# Mutations in a minibinder against an ArnR1-like domain

The target is an archaeal ArnR1-like winged helix-turn-helix domain-containing protein. Its site is largely helical, with nonpolar residues flanked by charged and polar ones.

Target sequence: MKVPQEKQKYRSKGRIFADILKAVQDEGKARTTHILYKSNLSHDRLSKYLINLEESGLLVRTEDGEKVLYEITDKGQRFIAEFKRMEAFADAFGLDI

Starting binder, 73 residues: DEEDEDIDEIVEELSEILDEGEEEADDDEGDIINDLRDIFDEVQKLGLNDEIFVWILKFFAKVIKALLKKAQQ

Predicted starting complex, target first:
């Protein structure tokens, strides 16, 4: 007996950042193609988000020849944890995050 | 510079809203404000770039304004 009154077809920036970090965390060392699949983003959009996450120190980018891998940092793990707390507040006040 | 002004203004607004909430909060509202402060402090320690940080500040402003509006009812 579920009547969805609201559908969220568009994710907020914070949700997208958290989804990317979670995808990288789940893989341990993630290539862009794996992140692309898990984040459900276009390549161009993902590239911009990855730059922001790397600049914030939430991901570390490693280049080994032509291989590019991403790993989550301790800060990235903390961001996921704090984002979950923010989601709980949004839910409690009926706000979209 | 647009980036500097936006961040400073948002931080100032958040601080003012938190101060108003503490002065007018009952015991239950005070616990909520303390939780929000704790989350904000942890997020500040992350050293996020401006784009991510501004988004977070605007989210906190929304939550605190909703709390204060509810308290006035």
């Amino acid at each position: 007996m579920k009547v969805p009154q609201e559908k969220q077809k568009y994710r907020s920036k914070g949700r997208i950042f958290a989804d990317i970090l979670k995808a990288v965390q789940d893989e341990g060392k993630a290539r862009t193609t794996h992140i692309l699949y898990k984040s459900n983003l276009s390549h161009d959009r993902l590239s911009k988000y990855l730059i922001n996450l790397e600049e914030s120190g939430l991901l570390v980018r490693t280049e080994d020849g032509e291989k590019v891998l991403y790993e989550i940092t301790d800060k990235g793990q903390r961001f996921i944890a704090e984002f979950k707390r923010m989601e709980a507040f949004a839910d409690a006040f009926g706000l979209d995050i | 510079d647009e980036e500097d002004e936006d961040i400073d203004e948002i931080v100032e607004e958040l601080s003012e809203i938190l101060d108003e909430g503490e002065e007018e909060a009952d015991d239950d509202e005070g616990d909520i404000i303390n939780d929000l402060r704790d989350i904000f402090d942890e997020v500040q320690k992350l050293g996020l770039n401006d784009e991510i940080f501004v988004w977070i500040l605007k989210f906190f402003a929304k939550v605190i304004k909703a709390l204060l509006k509810k308290a006035q009812q």

The binder meets the site through helix 2, helix 3 and the loop between them. Each variant mutates the template, the best binder so far, and is compared with it. All structures and binding effects are computed, not measured.

## L36M/D38P/I39N

L36M/D38P/I39N probably makes no difference to predicted binding. In helix 2, M36 stays against target F89, while P38 loses the salt bridge to target R85. N39 keeps the isoleucine's contacts and adds hydrogen bonding to target E82, which may offset that loss.

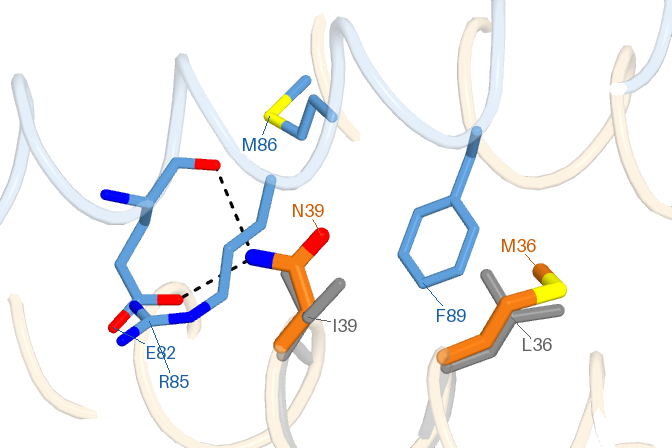
I39N and L36M near target E82, R85, M86 and F89; in all close-ups, old side chains are gray, new ones orange and target residues blue. Dashes in these pictures mark polar contacts in a single prediction; the discussion ignores those that don't recur across predictions.

## L36Y/A66V

Taken together, L36Y/A66V appears to disfavor binding in the model. Y36 still meets target F89, and V66, in helix 3, still meets target F93 and L95. Binder V63 loses target F93, so the added bulk may disturb nearby packing.

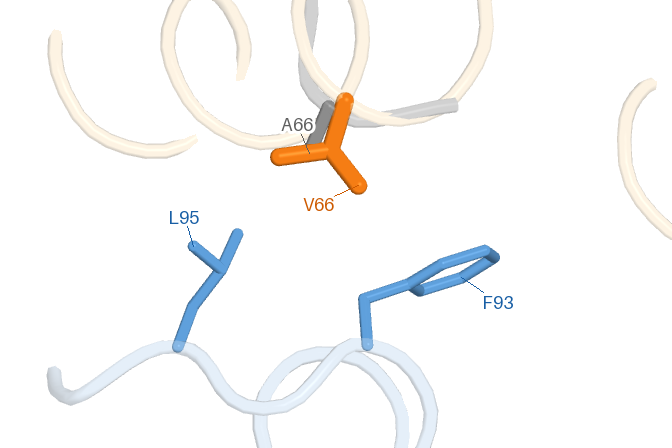
A66V beside target F93 and L95.

## D38S/F59I

Carrying D38S/F59I, the modelled complex appears about as stable as the template's. S38 only grazes target R85, giving up the salt bridge. In helix 3, I59 keeps target M86 and I97 but loses A90, which binder V63 picks up.

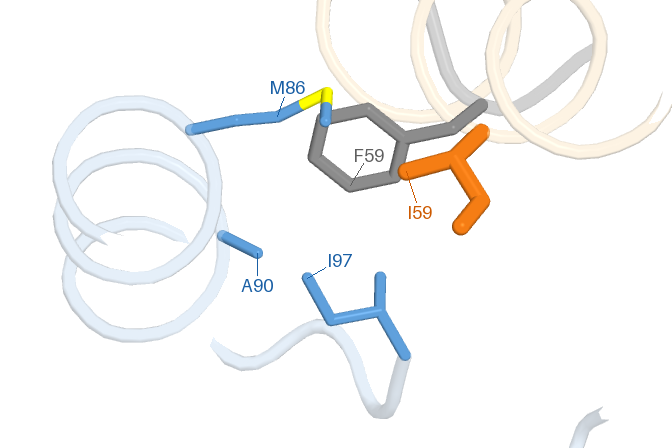
F59I beside target M86, A90 and I97.

## D35E/E51V/W55Q

With D35E/E51V/W55Q in place, the binder is predicted to bind better, and this variant becomes the template. The longer E35 forms a salt bridge with target R85 while staying against F89. V51 trades a salt bridge to target K13 and a hydrogen bond to target N52 for packing against N52. Q55 retains only target K13 from the tryptophan's broad footprint, while binder I52 gains target N52 and L53. Smaller side chains may let helix 3 seat better, though no mutation is isolated.

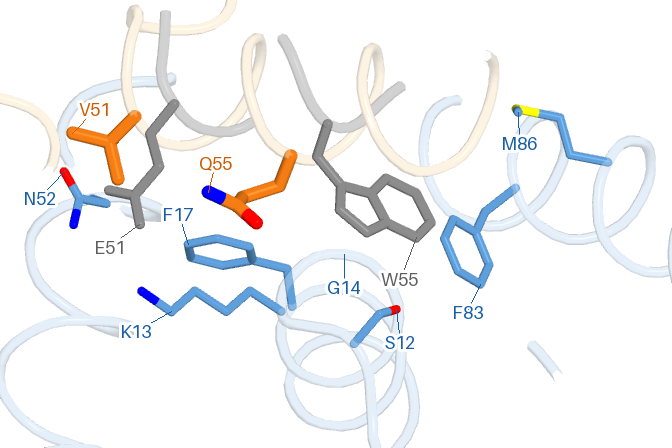
W55Q and E51V near target K13, G14, F17, N52, F83 and M86.

## F59I/K70R

Following F59I/K70R, the binder is expected to bind more tightly, and both mutations enter the template. I59 keeps target F83 and I97 but releases M86, which binder I56 takes up. R70 lies against target F93 without the lysine's hydrogen bond to its backbone. Because F59I brought no predicted gain alongside D38S, any benefit from it may depend on the surrounding residues.

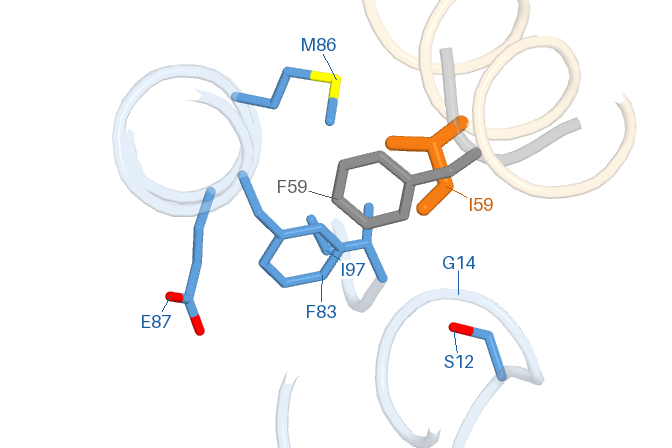
F59I near target G14, F83, M86 and I97.

## L46H/F60Y

L46H/F60Y probably impairs binding severely, as no reliable complex is predicted. In the template, L46 ends helix 2 against target K75, R78 and F79, and F60 touches target M86. Both replacements put polar groups into packing positions, a plausible cost.

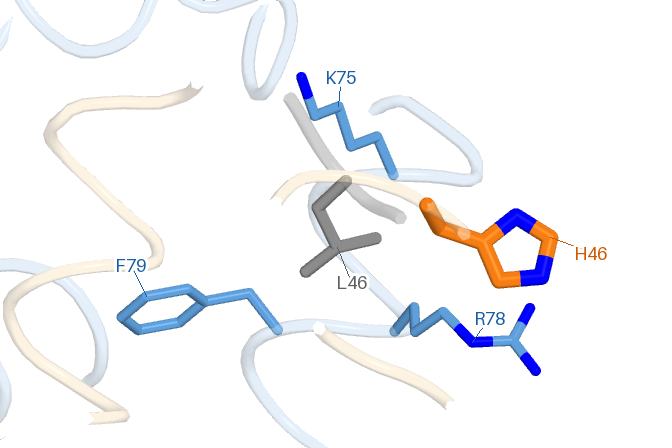
L46H beside target K75, R78 and F79.

## D38Y/L48N/I52F

As a set, D38Y/L48N/I52F appears to strongly disfavor binding, and the model cannot place the binder with confidence. Y38 cannot form a salt bridge with target R85, and N48 puts an amide where the loop leucine met target L58 and F79. F52 may crowd the space isoleucine fills among target F17, N52, L53 and F79.

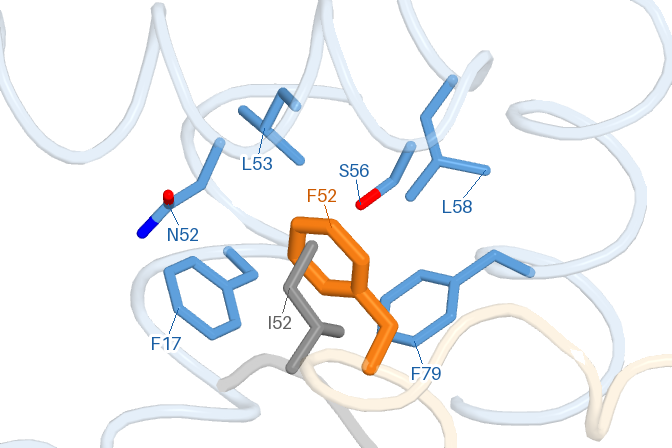
I52F among target F17, N52, L53, L58 and F79.

## L36I/D38E/R70V

Carrying L36I/D38E/R70V, the predicted complex appears about as stable as the template's. I36 adds target M86 to its F89 contact, and E38 preserves the salt bridge to target R85. V70 scarcely reaches target F93, suggesting that a long side chain is dispensable there.

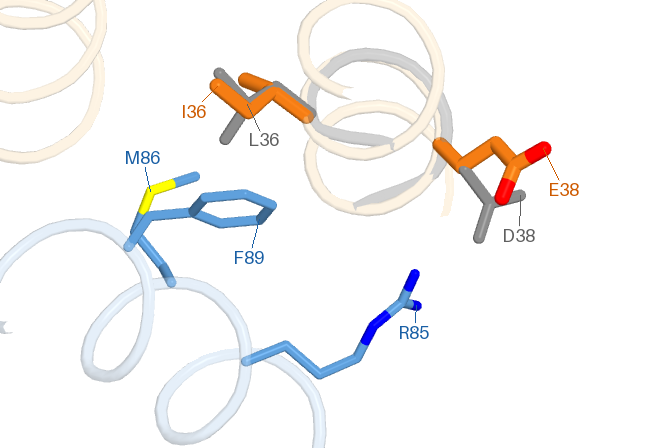
L36I and D38E near target R85, M86 and F89.

## I39F/L46E

With I39F/L46E in place, predicted binding is far worse, with no dependable binding mode. F39 may be too large for the isoleucine's place against target R85, M86 and F89. E46 could in principle pair with target K75 or R78, but it replaces a leucine that also covers nonpolar F79.

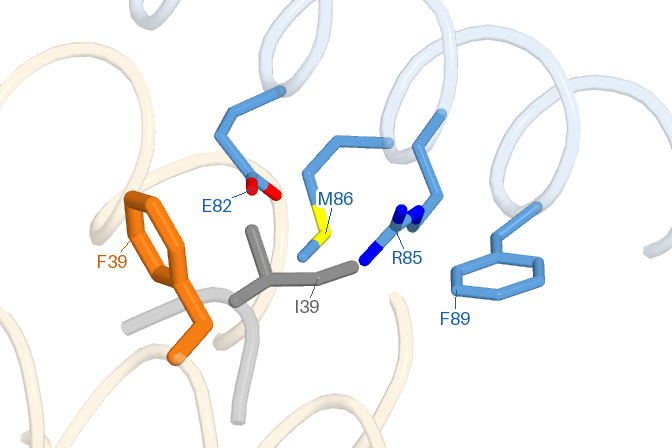
I39F beside target E82, R85, M86 and F89.

## L36Y/V43Y

Following L36Y/V43Y, the binder is expected to bind far less tightly. Y36 shifts from target F89 to M86, and Y43 only brushes target R78 and E82, where valine sat against E82. Binder D38 loses target R85, and binder I39 loses both R85 and F89. The rings seem to displace helix 2, a cost that new salt bridges to target K75 and R78 do not repay.

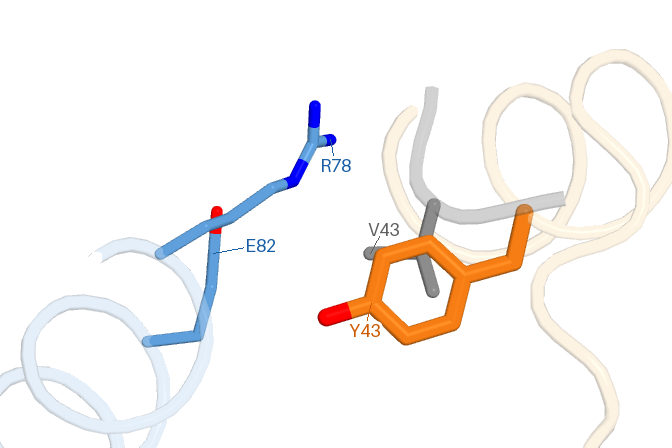
V43Y near target R78 and E82, with the old binder laid onto the new pose.

## L36M/E42K/N49G

L36M/E42K/N49G probably leaves predicted binding unchanged. M36 keeps target F89. K42 removes a like-charge pairing with target E82 but creates another with R85. G49 gives up the loop's hydrogen bonds to target N52 and S56, which therefore seem nonessential.

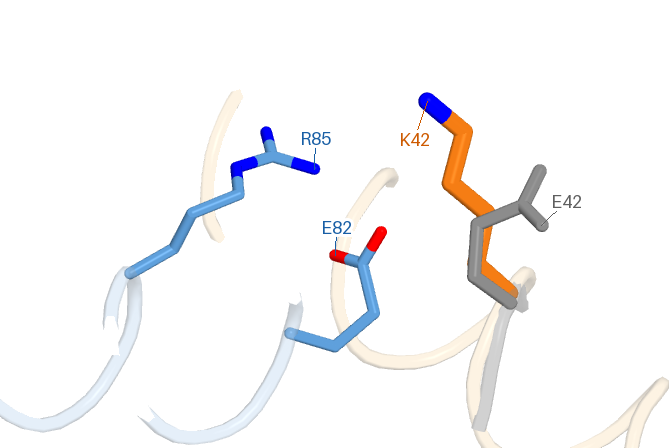
E42K near target E82 and R85.

## L48F/N49E/A66I

Taken together, L48F/N49E/A66I appears to strongly disfavor binding in the model. F48 keeps target L58 and F79 and adds K75, while binder L46 loses both K75 and F79, as though the ring pushes it aside. E49 touches target S56 without the former hydrogen bonds, and I66 keeps target L95 but loses F93.

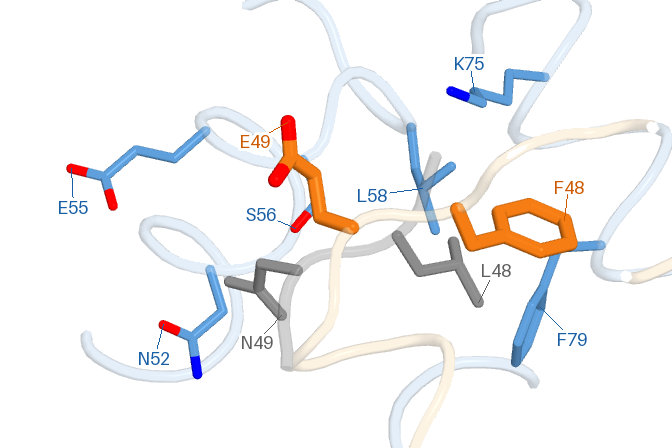
L48F and N49E near target N52, S56, L58, K75 and F79.

## L48D/N49Y/Q55W

Carrying L48D/N49Y/Q55W, the modelled complex appears far less stable than the template's, and its arrangement is uncertain. D48 brings a charge to the leucine's place beside target L58 and F79, and Y49 replaces the asparagine bonded to target N52 and S56. Tryptophan at 55, near target K13, was accommodated in the starting binder, making the loop mutations the likelier cause.

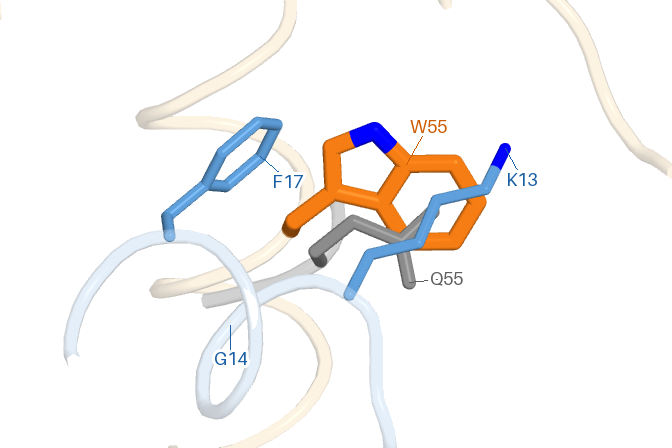
Q55W near target K13, G14 and F17.

## I39N/I52R/L67K

With I39N/I52R/L67K in place, the binder is predicted to bind far worse, and no credible complex emerges. I39N was tolerated earlier, which points to the new charges. R52 replaces an isoleucine nestled against target F17, L53 and F79, where a charge would be costly to bury. K67 replaces a leucine resting on target F93.

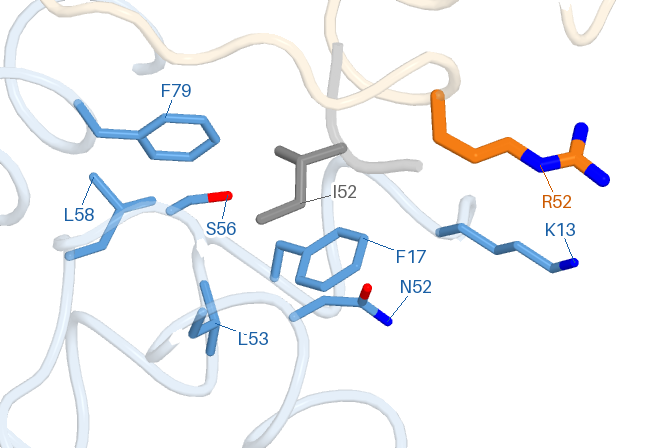
I52R near target F17, N52, L53 and F79, with the variant laid onto the earlier design's pose.

## L48D/N49D/R70V

Following L48D/N49D/R70V, the binder is expected to bind far less tightly, and its position is unresolved. R70V, beside target F93, was tolerated before, so the loop is the likely cause. D48 removes the nonpolar contact with target L58 and F79, while D49 adds another negative charge near target N52 and S56.

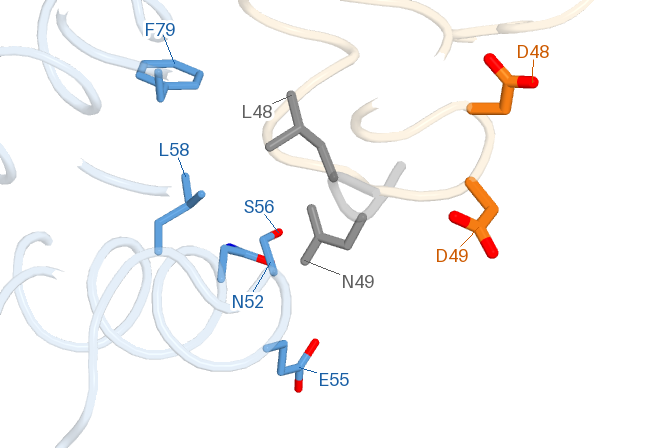
N49D and L48D near target N52, E55, S56, L58 and F79, with the variant laid onto the earlier design's pose.

## D6E/V63L

D6E/V63L probably improves predicted binding, and it becomes the template. Position 6, in helix 1, makes no lasting target contact with either residue. In helix 3, L63 keeps the valine's contacts with target A90 and F93 and extends to M86 and F89. Fuller coverage of this nonpolar patch is the likely explanation, although the mutations are not tested separately.

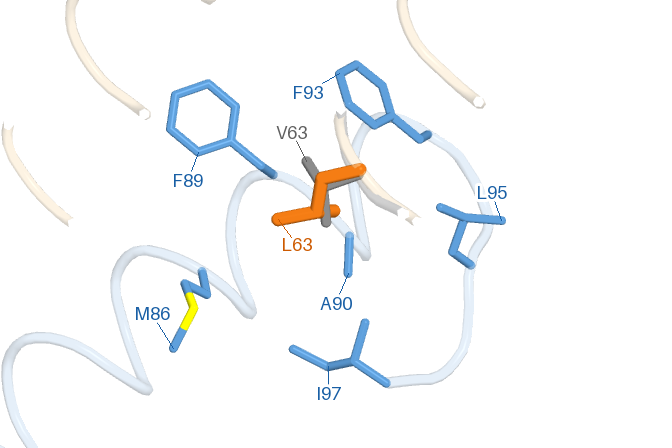
V63L near target M86, F89, A90, F93 and L95.

## F60L/L67V

As a pair, F60L/L67V appears binding-neutral in the model, so the template stands. L60 still meets target M86 and V67 still meets target F93, though binder L63 loses F93. Smaller nonpolar side chains seem sufficient at both positions.

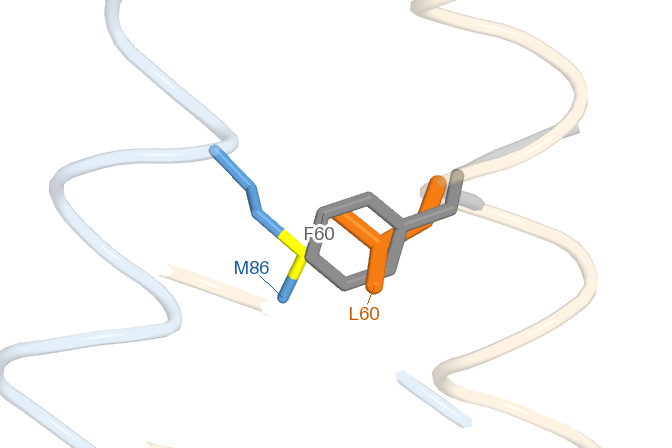
F60L beside target M86.

## The final binder

The best design carries D6E/D35E/E51V/W55Q/F59I/V63L/K70R. It is predicted to bind far better than the starting binder, with a confidently modelled interface.

Final sequence: DEEDEEIDEIVEELSEILDEGEEEADDDEGDIINELRDIFDEVQKLGLNDVIFVQILKIFAKLIKALLKRAQQ

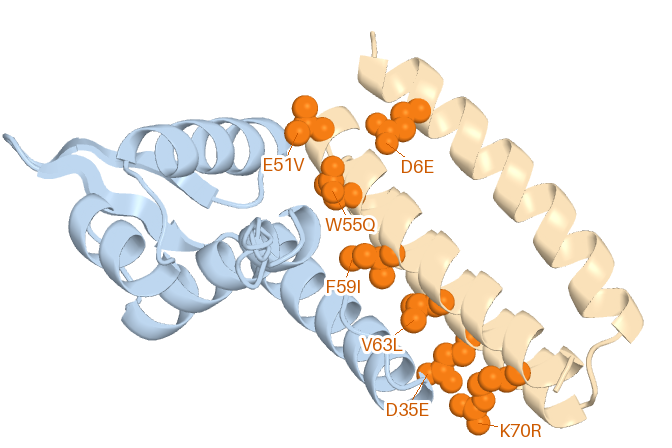
The final complex, with the target pale blue, the binder pale orange and side chains that differ from the start as orange spheres.

## What the target wants

The predictions favor medium-sized aliphatic side chains at binder positions 46, 48 and 52, around target F79 and its neighbors F17, L53 and L58. Every variant placing a polar, charged or aromatic residue at these positions fares far worse, although each also carries other mutations.

Along target F83, M86, F89, A90 and F93, the predictions favor nonpolar coverage from binder I39, I56, I59 and L63, though asparagine is tolerated at 39. Position 36 accepts leucine, isoleucine or methionine. Near target R85 they favor glutamate at 35, introduced together with valine at 51 and glutamine at 55. The salt bridge from 38, the hydrogen bonds from 49 and the long side chain at 70 appear dispensable.

The predictions argue against aromatic rings at binder positions 36, 39 and 43, residues larger than alanine at 66 and, above all, charge in the nonpolar cluster around target F79.